Mutations in a nanobody against a MerR family regulator

The target was a MerR family transcriptional regulator from Eubacteriales: MLSIGEFSKICKVSTKTLRYYAEIGLILPSEINPETGYRYYAIEQLETMLLIIRLKSYNFSLEEIKQMIESGELYEEKLYVALTRKREDIRKQLHEQKKRLYQLECDISNLKNGKPIMSYLDDIDVELVDVPKM

The starting nanobody, numbered sequentially rather than by an antibody scheme, was: QVQLQESGGGSVQAGGSLTLSCAASGYTYSIDLMGWFRQAPGKENEGVAAILVGSGFATYADSVKGRFTISRDNAKDTVYLRMNSLKPEDTAIYYCASIDKNSDDGGTFDYWGQGTQVTVSS

Co-folded model of the target and the binder:
């Protein structure tokens, strides 16, 4: 058994965060001393906490993570589906950010060349739209 | 800031049942954990049961496991201690206590009720 302080140090998650996760039922202490209120976590829960941290880093919501953990024996299959969907979401976001960056680079270049920035239209043609000369 | 009021104490024969209530008032949104303590004559105060208000996760002293149940009704800011199969050894003053969300992990209940007497006769 690890105290909440020891568990916090190993997982690099504050005790305030661990108390919040217990409040919402995401990960619960294995034991509470009824005389002190001290919280203890089982060593086996380290794996669960590391999974939570990793899924948060992929921008899963805490509720999504809770539902995946509560899936029981099917959690690995649900995790695979969720990660695959997240991968596709990230790919789409990357494509959108690359398109946005290209548009921004065009705007910067036009300002350097004295062209009006508002002469371009979003989403019509990212290669070129001819701009009136000043 | 938090006030706790116990009720439901009384006298009962061994093998009987009682349910204690602890109503919280004041800044009840700050409460993280609520618990029950008891103090028998000539003995130290001992923790009996506790519950995390948010999740409902409950814990018990070994001496009462299987006989006592702690539960909560968050709409009323109240916790209950249902005591079954009571023994003369359960005779004590029972206190409700709470820990705030801002408390350290450091073993101090922040607020206490005045206590309610439970007497179990042979």
């Amino acid at each position: 058994m690890l105290s909440i302080g020891e568990f916090s140090k190993i997982c690099k998650v504050s005790t305030k965060t661990l108390r919040y996760y217990a409040e919402i039922g995401l990960i619960l202490p294995s034991e509470i001393n009824p005389e002190t209120g001290y919280r203890y976590y089982a060593i086996e829960q380290l794996e669960t906490m590391l999974l939570i941290i990793r899924l948060k880093s992929y921008n899963f919501s805490l509720e999504e993570i809770k539902q995946m953990i509560e899936s029981g024996e099917l959690y690995e299959e649900k995790l695979y589906v969720a990660l695959t969907r997240k991968r596709e979401d990230i790919r789409k976001q990357l494509h959108e950010q690359k398109k946005r960056l290209y548009q921004l680079e065009c705007d910067i270049s036009n300002l350097k060349n004295g062209k009006p920035i508002m002469s371009y239209l979003d989403d019509i043609d990212v290669e070129l739209v001819d701009v009136p000369k000043m | 800031q938090v006030q706790l009021q116990e009720s439901g104490g009384g006298s009962v024969q061994a093998g009987g049942s009682l349910t204690l209530s602890c109503a919280a008032s004041g800044y009840t949104y700050s409460i993280d954990l609520m618990g029950w303590f008891r103090q028998a004559p000539g003995k130290e105060n001992e923790g009996v049961a506790a519950i995390l208000v948010g999740s409902g996760f409950a814990t018990y002293a070994d001496s009462v496991k299987g006989r006592f149940t702690i539960s909560r009704d968050n709409a009323k800011d109240t916790v209950y201690l249902r005591m079954n199969s009571l023994k003369p050894e359960d005779t004590a003053i029972y206190y409700c206590a709470s820990i705030d969300k801002n408390s350290d992990d450091g073993g101090t209940f922040d607020y206490w009720g005045q206590g309610t007497q439970v007497t179990v006769s042979s």

All structures and effects on binding described here came from computational prediction, not from experiment.

Trial 1. T59L was predicted to be strongly deleterious. In the template, the best design so far, CDR2 residue T59 hydrogen-bonded to the backbone of target I32 and packed against target I32 and P34. The mutant could not be placed reliably on the target. Leucine is bulkier and has no hydroxyl, so crowding or the missing hydrogen bond may have been responsible.

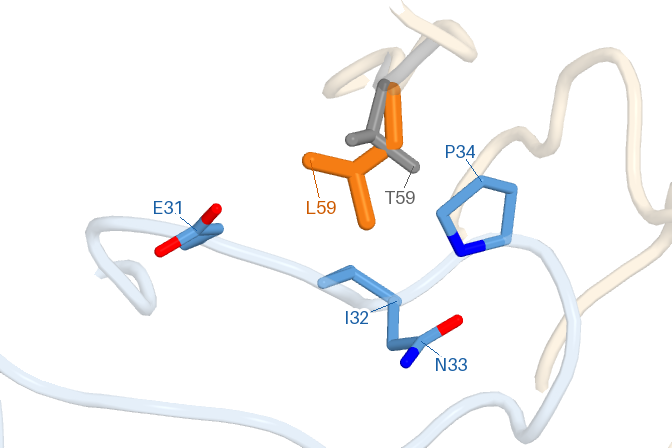
T59L overlaid on the template's pose near target I32 and P34, with the old side chain gray, the new one orange and target residues blue. The close-ups each come from a single predicted structure, whose polar contacts are dashed; the text counts only contacts that most of the models share.

Trial 2. T59I/F109I was far inferior by the score, and no dependable binding geometry emerged. Isoleucine kept threonine's branched shape at 59 but again lacked the hydroxyl, while in CDR3 it replaced the ring that had rested on target T36. The result was consistent with a need for that hydroxyl, although either mutation could have caused it.

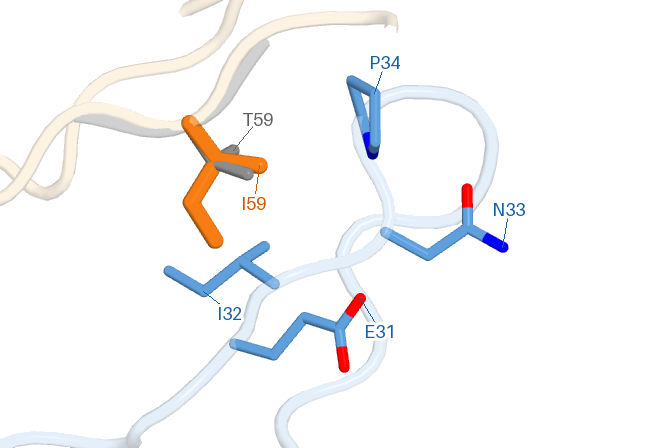
T59I superimposed on the template's pose beside target I32 and P34.

Trial 3. L52A was predicted to be deleterious. In CDR2, L52 had packed against target P29, I32 and R39, whereas alanine only grazed the last two. Binder F57 gained a contact with target E31, evidently too little to compensate. This largely nonpolar patch appeared to need a side chain long enough to fill it.

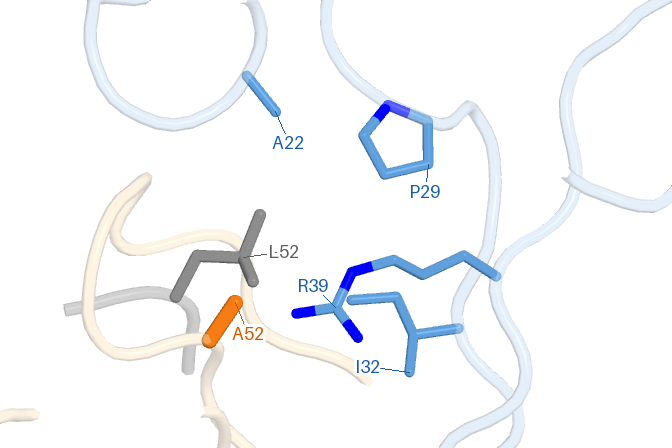
L52A with target A22, P29, I32 and R39.

Trial 4. For G54Y/G106S, the prediction was neutral. Tyrosine turned a marginal CDR2 contact with target E23 into packing, and binder A50 came to rest on target P34. In CDR3, serine gave up the faint contact that G106 had made with target Y38. The added packing brought no net advantage.

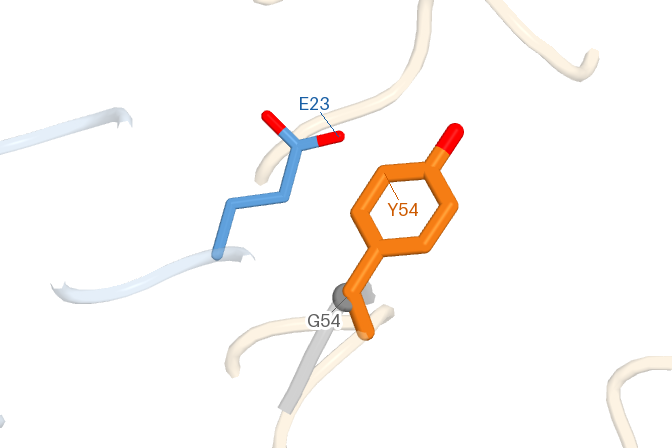
G54Y next to target E23.

Trial 5. T108V left the score essentially unchanged. These similarly shaped side chains both merely brushed target T36, suggesting that the hydroxyl at this CDR3 position mattered little. The salt bridge between binder D105 and target R19 also disappeared, at no apparent cost.

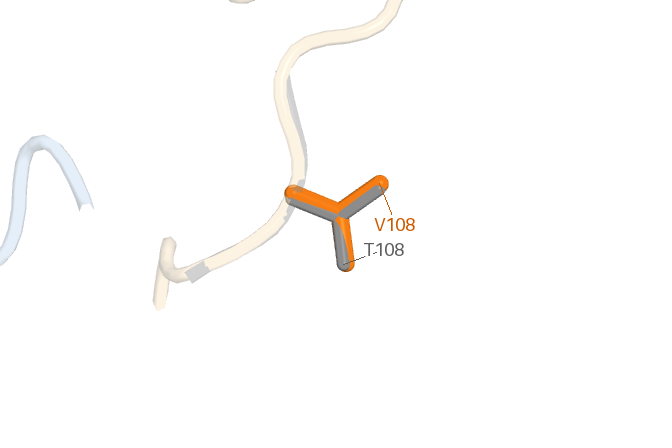
T108V, with no target residue near enough to be drawn.

Trial 6. I99Q/D105L was predicted to be neutral. In CDR3, I99 had lain at the fringe of target T36 and G37, and glutamine formed a hydrogen bond to target R39. Leucine at 105 gave up the salt bridge to target R19 and packed on target T15 and Y38 instead of I4 and Y38. Binder L33 gained packing on target G37, while binder L52 lost it on target R39. Gains and losses may have cancelled, but the charge at 105 again looked dispensable.

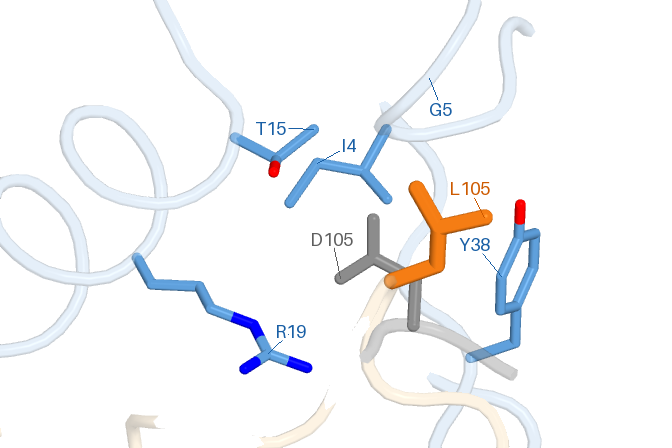
D105L among target I4, T15, R19 and Y38.

Trial 7. By the score, F57V/G107S was greatly inferior. The F57 ring in CDR2 had covered target L28 and I32, and G107 in CDR3 had lightly touched target T36. The mutant's position on the target was uncertain. Valine may have been too small to cover that hydrophobic surface, or serine may have restricted the loop; the trial did not separate the two.

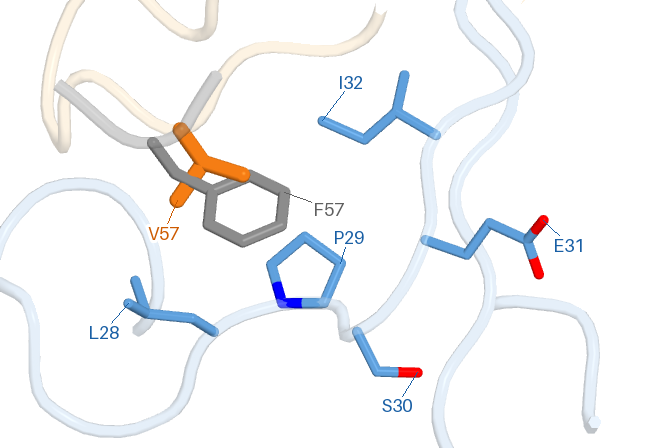
F57V near target L28, P29 and I32.

Trial 8. G106N was predicted to be beneficial and became the template. Asparagine, like glycine before it, only skimmed target Y38. Binder A50 gained packing on target P34, but it had also done so in the neutral trial 4, so the contacts did not explain the improvement. An effect on the shape of CDR3 was one possibility.

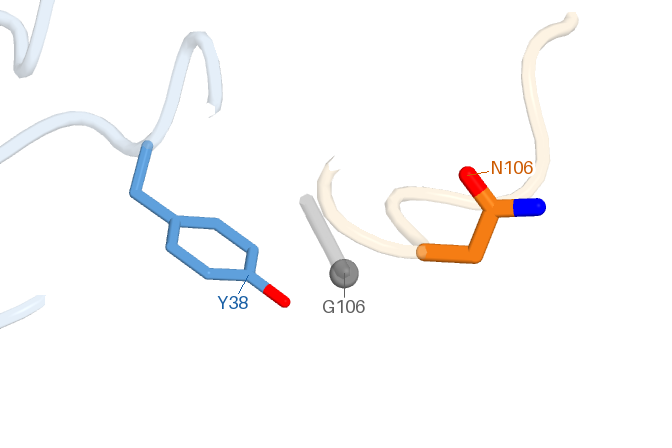
G106N beside target Y38.

Trial 9. A large deleterious effect was predicted for L33F/S55T/G107E. All three original residues had lain at the edge of contact: L33 in CDR1 with target I32 and G37, S55 in CDR2 with target A22, E23, G25 and L28, and G107 with target E35, T36 and Y38. No reliable complex was obtained. Each mutation added bulk, and glutamate also brought a negative charge near target E35, but no single cause could be identified.

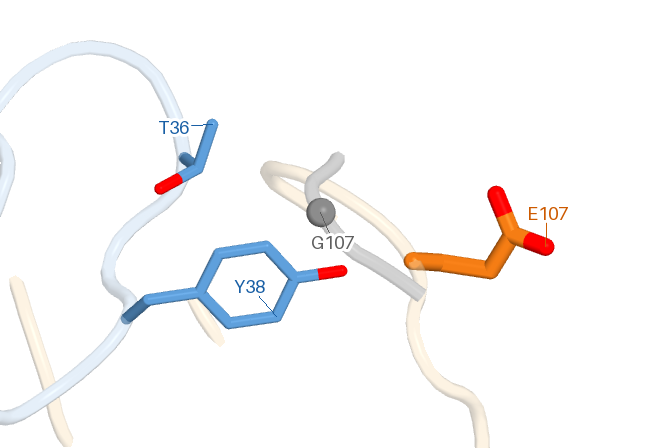
G107E laid over the template's pose near target T36 and Y38.

Trial 10. F109V alone proved far inferior by the score. With the ring that packed on target T36 replaced by a short, branched side chain, the nanobody no longer had a well-defined placement. Hydrophobicity by itself seemed insufficient here; the reach and flat face of an aromatic ring probably mattered. F109I could therefore have sufficed to cause the loss in trial 2.

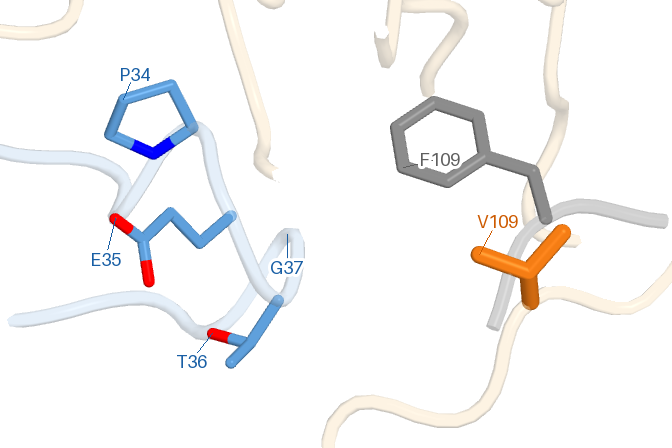
F109V facing target P34, E35, T36 and G37.

Trial 11. The predicted effect of G107R was deleterious. Arginine packed against target Y38, where glycine had made only glancing contacts with target E35, T36 and Y38. More contact thus accompanied a poorer result. Together with the serine and glutamate variants, this suggested that the loop benefited from glycine's small size or backbone freedom.

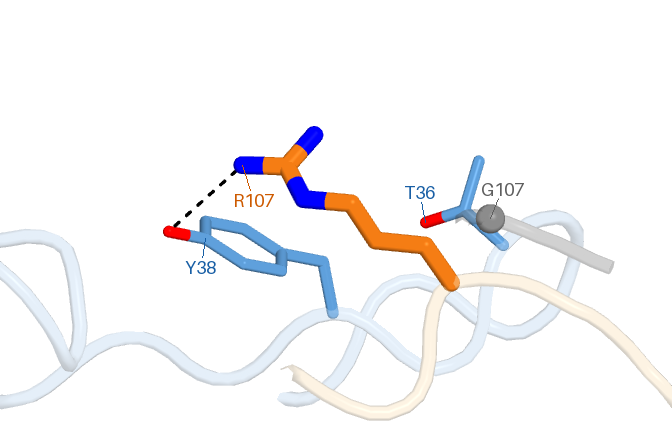
G107R with target T36 and Y38.

Trial 12. F57W/F109T was predicted to be highly deleterious, and gave no trustworthy arrangement of the two proteins. It enlarged the ring lying on target L28 and I32 and removed the one lying on target T36. Since threonine resembles valine in shape, F109T might have accounted for the whole loss, leaving the tolerance for tryptophan at 57 unknown.

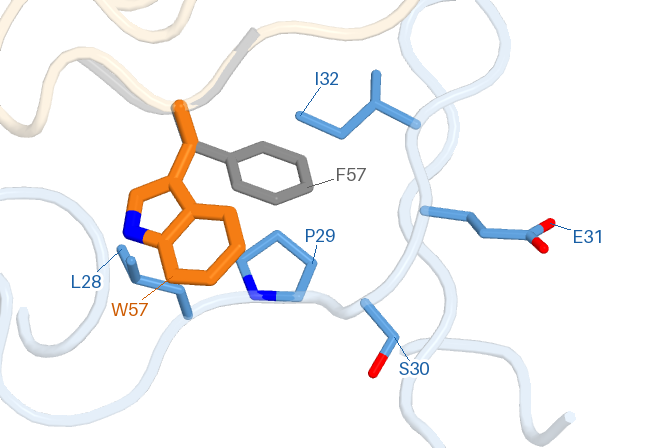
F57W overlaid on the template's pose near target L28, P29 and I32.

Trial 13. The CDR3 combination K101L/N106A/G107K was markedly inferior by the score. Leucine could not reproduce the salt bridge from K101 to target E23, alanine removed the favorable asparagine near target Y38, and lysine again displaced the glycine beside target T36. The complex could not be modelled with confidence, and any of the three might have contributed.

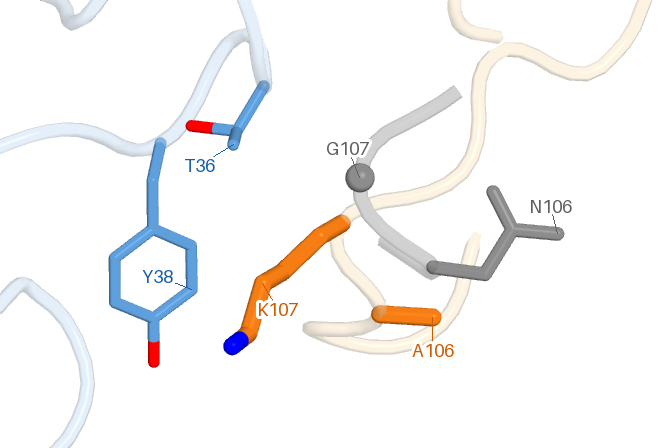
G107K and N106A near target T36 and Y38.

Trial 14. D32L/I99V was predicted to be severely deleterious, with no credible placement on the target. Binder D32 in CDR1 had formed a salt bridge with target R39, whereas I99 had only brushed target T36 and G37. Leaving the arginine without its acidic partner seemed the likelier cause, though shortening the side chain at 99 was not tried alone.

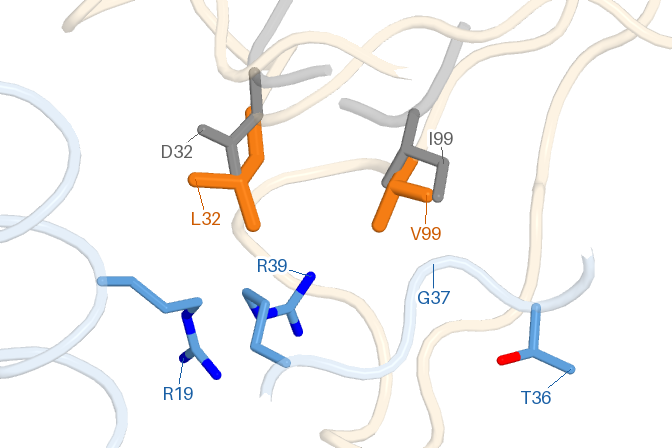
D32L and I99V with target R19, T36, G37 and R39.

Trial 15. D105R/F109Y was superior by the score and was carried forward as the template. Tyrosine kept an aromatic ring at 109, now packed on target P34 rather than T36, and added a hydrogen bond to the P34 backbone. Arginine at 105 packed on target R19, replacing a salt bridge with a positive charge close to target R19 and R39. The backbone hydrogen bond from binder framework G47 to target E35 was lost. Tyrosine's new bond plausibly outweighed these costs, but neither mutation was isolated.

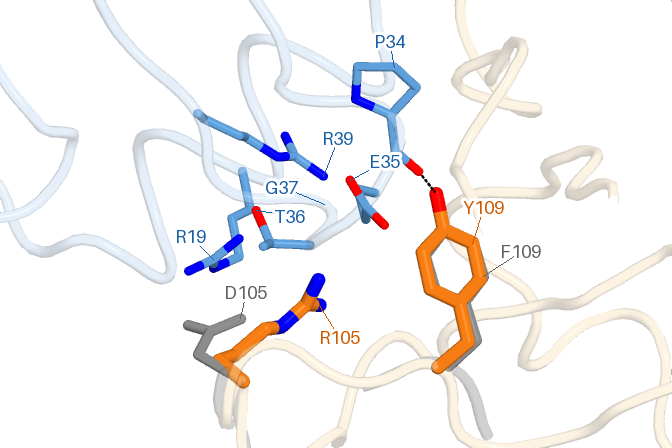
F109Y and D105R with target R19, P34, T36 and R39.

Trial 16. The prediction for L33F/I99L/R105I was strongly deleterious. Phenylalanine at 33 extended packing from target I32 to G37, and isoleucine at 105 packed on target R19 and Y38 without charge repulsion, while leucine at 99 made no lasting contact. Elsewhere, binder L52 lost its packing on target P29, binder Y109 its packing on target P34, and binder G107 a backbone hydrogen bond to target Y38. The local gains appeared to come at the expense of the surrounding fit.

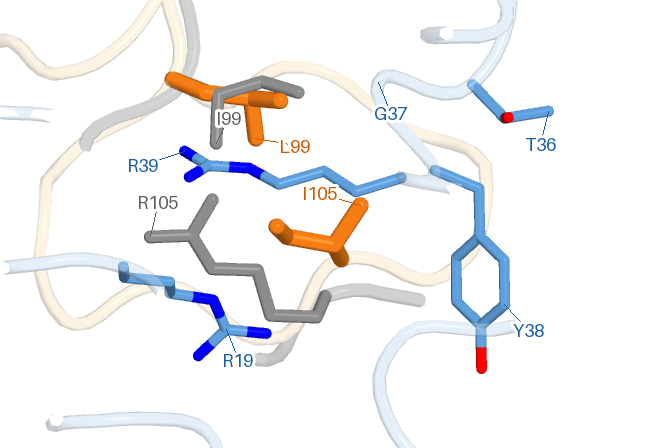
R105I and I99L near target R19, G37, Y38 and R39.

Trial 17. S55L/Y109F was much inferior by the score and yielded no convincing complex. Reverting 109 removed the hydroxyl that bonded to the backbone of target P34. Earlier templates had accommodated phenylalanine there, however, so suspicion also fell on leucine at 55, which may have crowded target A22, E23, G25 and L28.

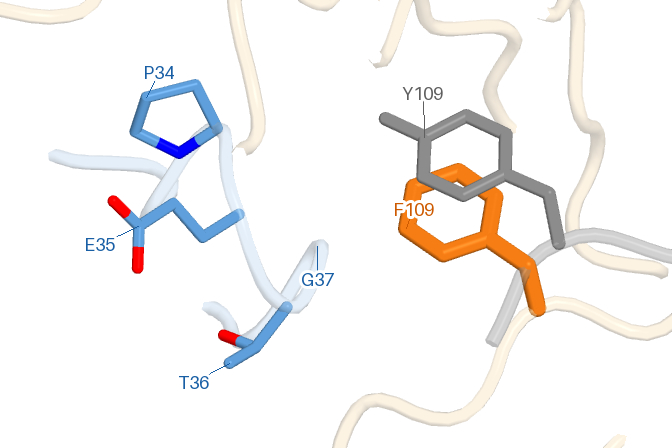
Y109F beside target P34, E35, T36 and G37.

Trial 18. L52I/N102D/R105W was predicted to be beneficial and became the template. Isoleucine at 52 retained packing on target P29 and I32 and added target A22 and R39. Nearby, binder S55 formed hydrogen bonds to the backbone of target A22 and E23, and binder F57 reached target P29. Tryptophan kept the packing on target R19 without a like charge, while CDR3 position 102 made no stable contact before or after. A closer CDR2 fit and relief of repulsion were both plausible, but their shares were unresolved.

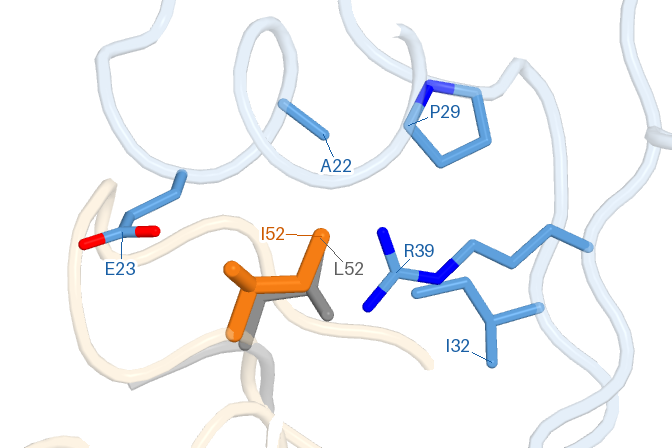
L52I with target A22, E23, P29, I32 and R39.

The best design overall came from trial 18 and differed from the start by L52I/N102D/D105W/G106N/F109Y. It was far superior to the starting nanobody by the score, and its interface was predicted with confidence.

Its sequence was: QVQLQESGGGSVQAGGSLTLSCAASGYTYSIDLMGWFRQAPGKENEGVAAIIVGSGFATYADSVKGRFTISRDNAKDTVYLRMNSLKPEDTAIYYCASIDKDSDWNGTYDYWGQGTQVTVSS

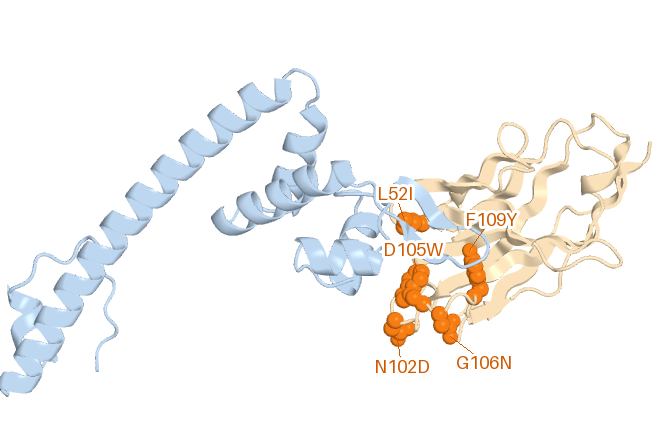
The final complex, with the target pale blue, the binder pale orange and side chains that differ from the start as orange spheres.

Overall, the predictions favored a binder that covered target L28, P29, I32 and P34 with nonpolar side chains and hydrogen-bonded to the exposed backbone nearby. In CDR2, this meant a substantial aliphatic residue at 52, phenylalanine at 57, threonine at 59 to bond with target I32, and a small serine at 55 against target A22 and E23. Binder position 109 called for an aromatic ring, with tyrosine able both to pack on target P34 and to bond to its backbone. Binder A50 and framework F37 added packing on target P34 and E35, respectively.

The best design also kept salt bridges from binder D32 to target R39 and from binder K101 to target E23, although neither was tested alone. Position 105 did not need an acid, and ended as a tryptophan against target R19. Asparagine was favored at 106 and glycine at 107, both finally bonding through their backbones to target Y38.

The clearest changes to avoid were leucine at 59, alanine at 52, a short branched residue at 109 and arginine at 107. Combinations that enlarged binder 33 or 55, replaced F57 or G107, or removed the charge at 32 or 101 were also disfavored, with less certainty about which mutation was responsible.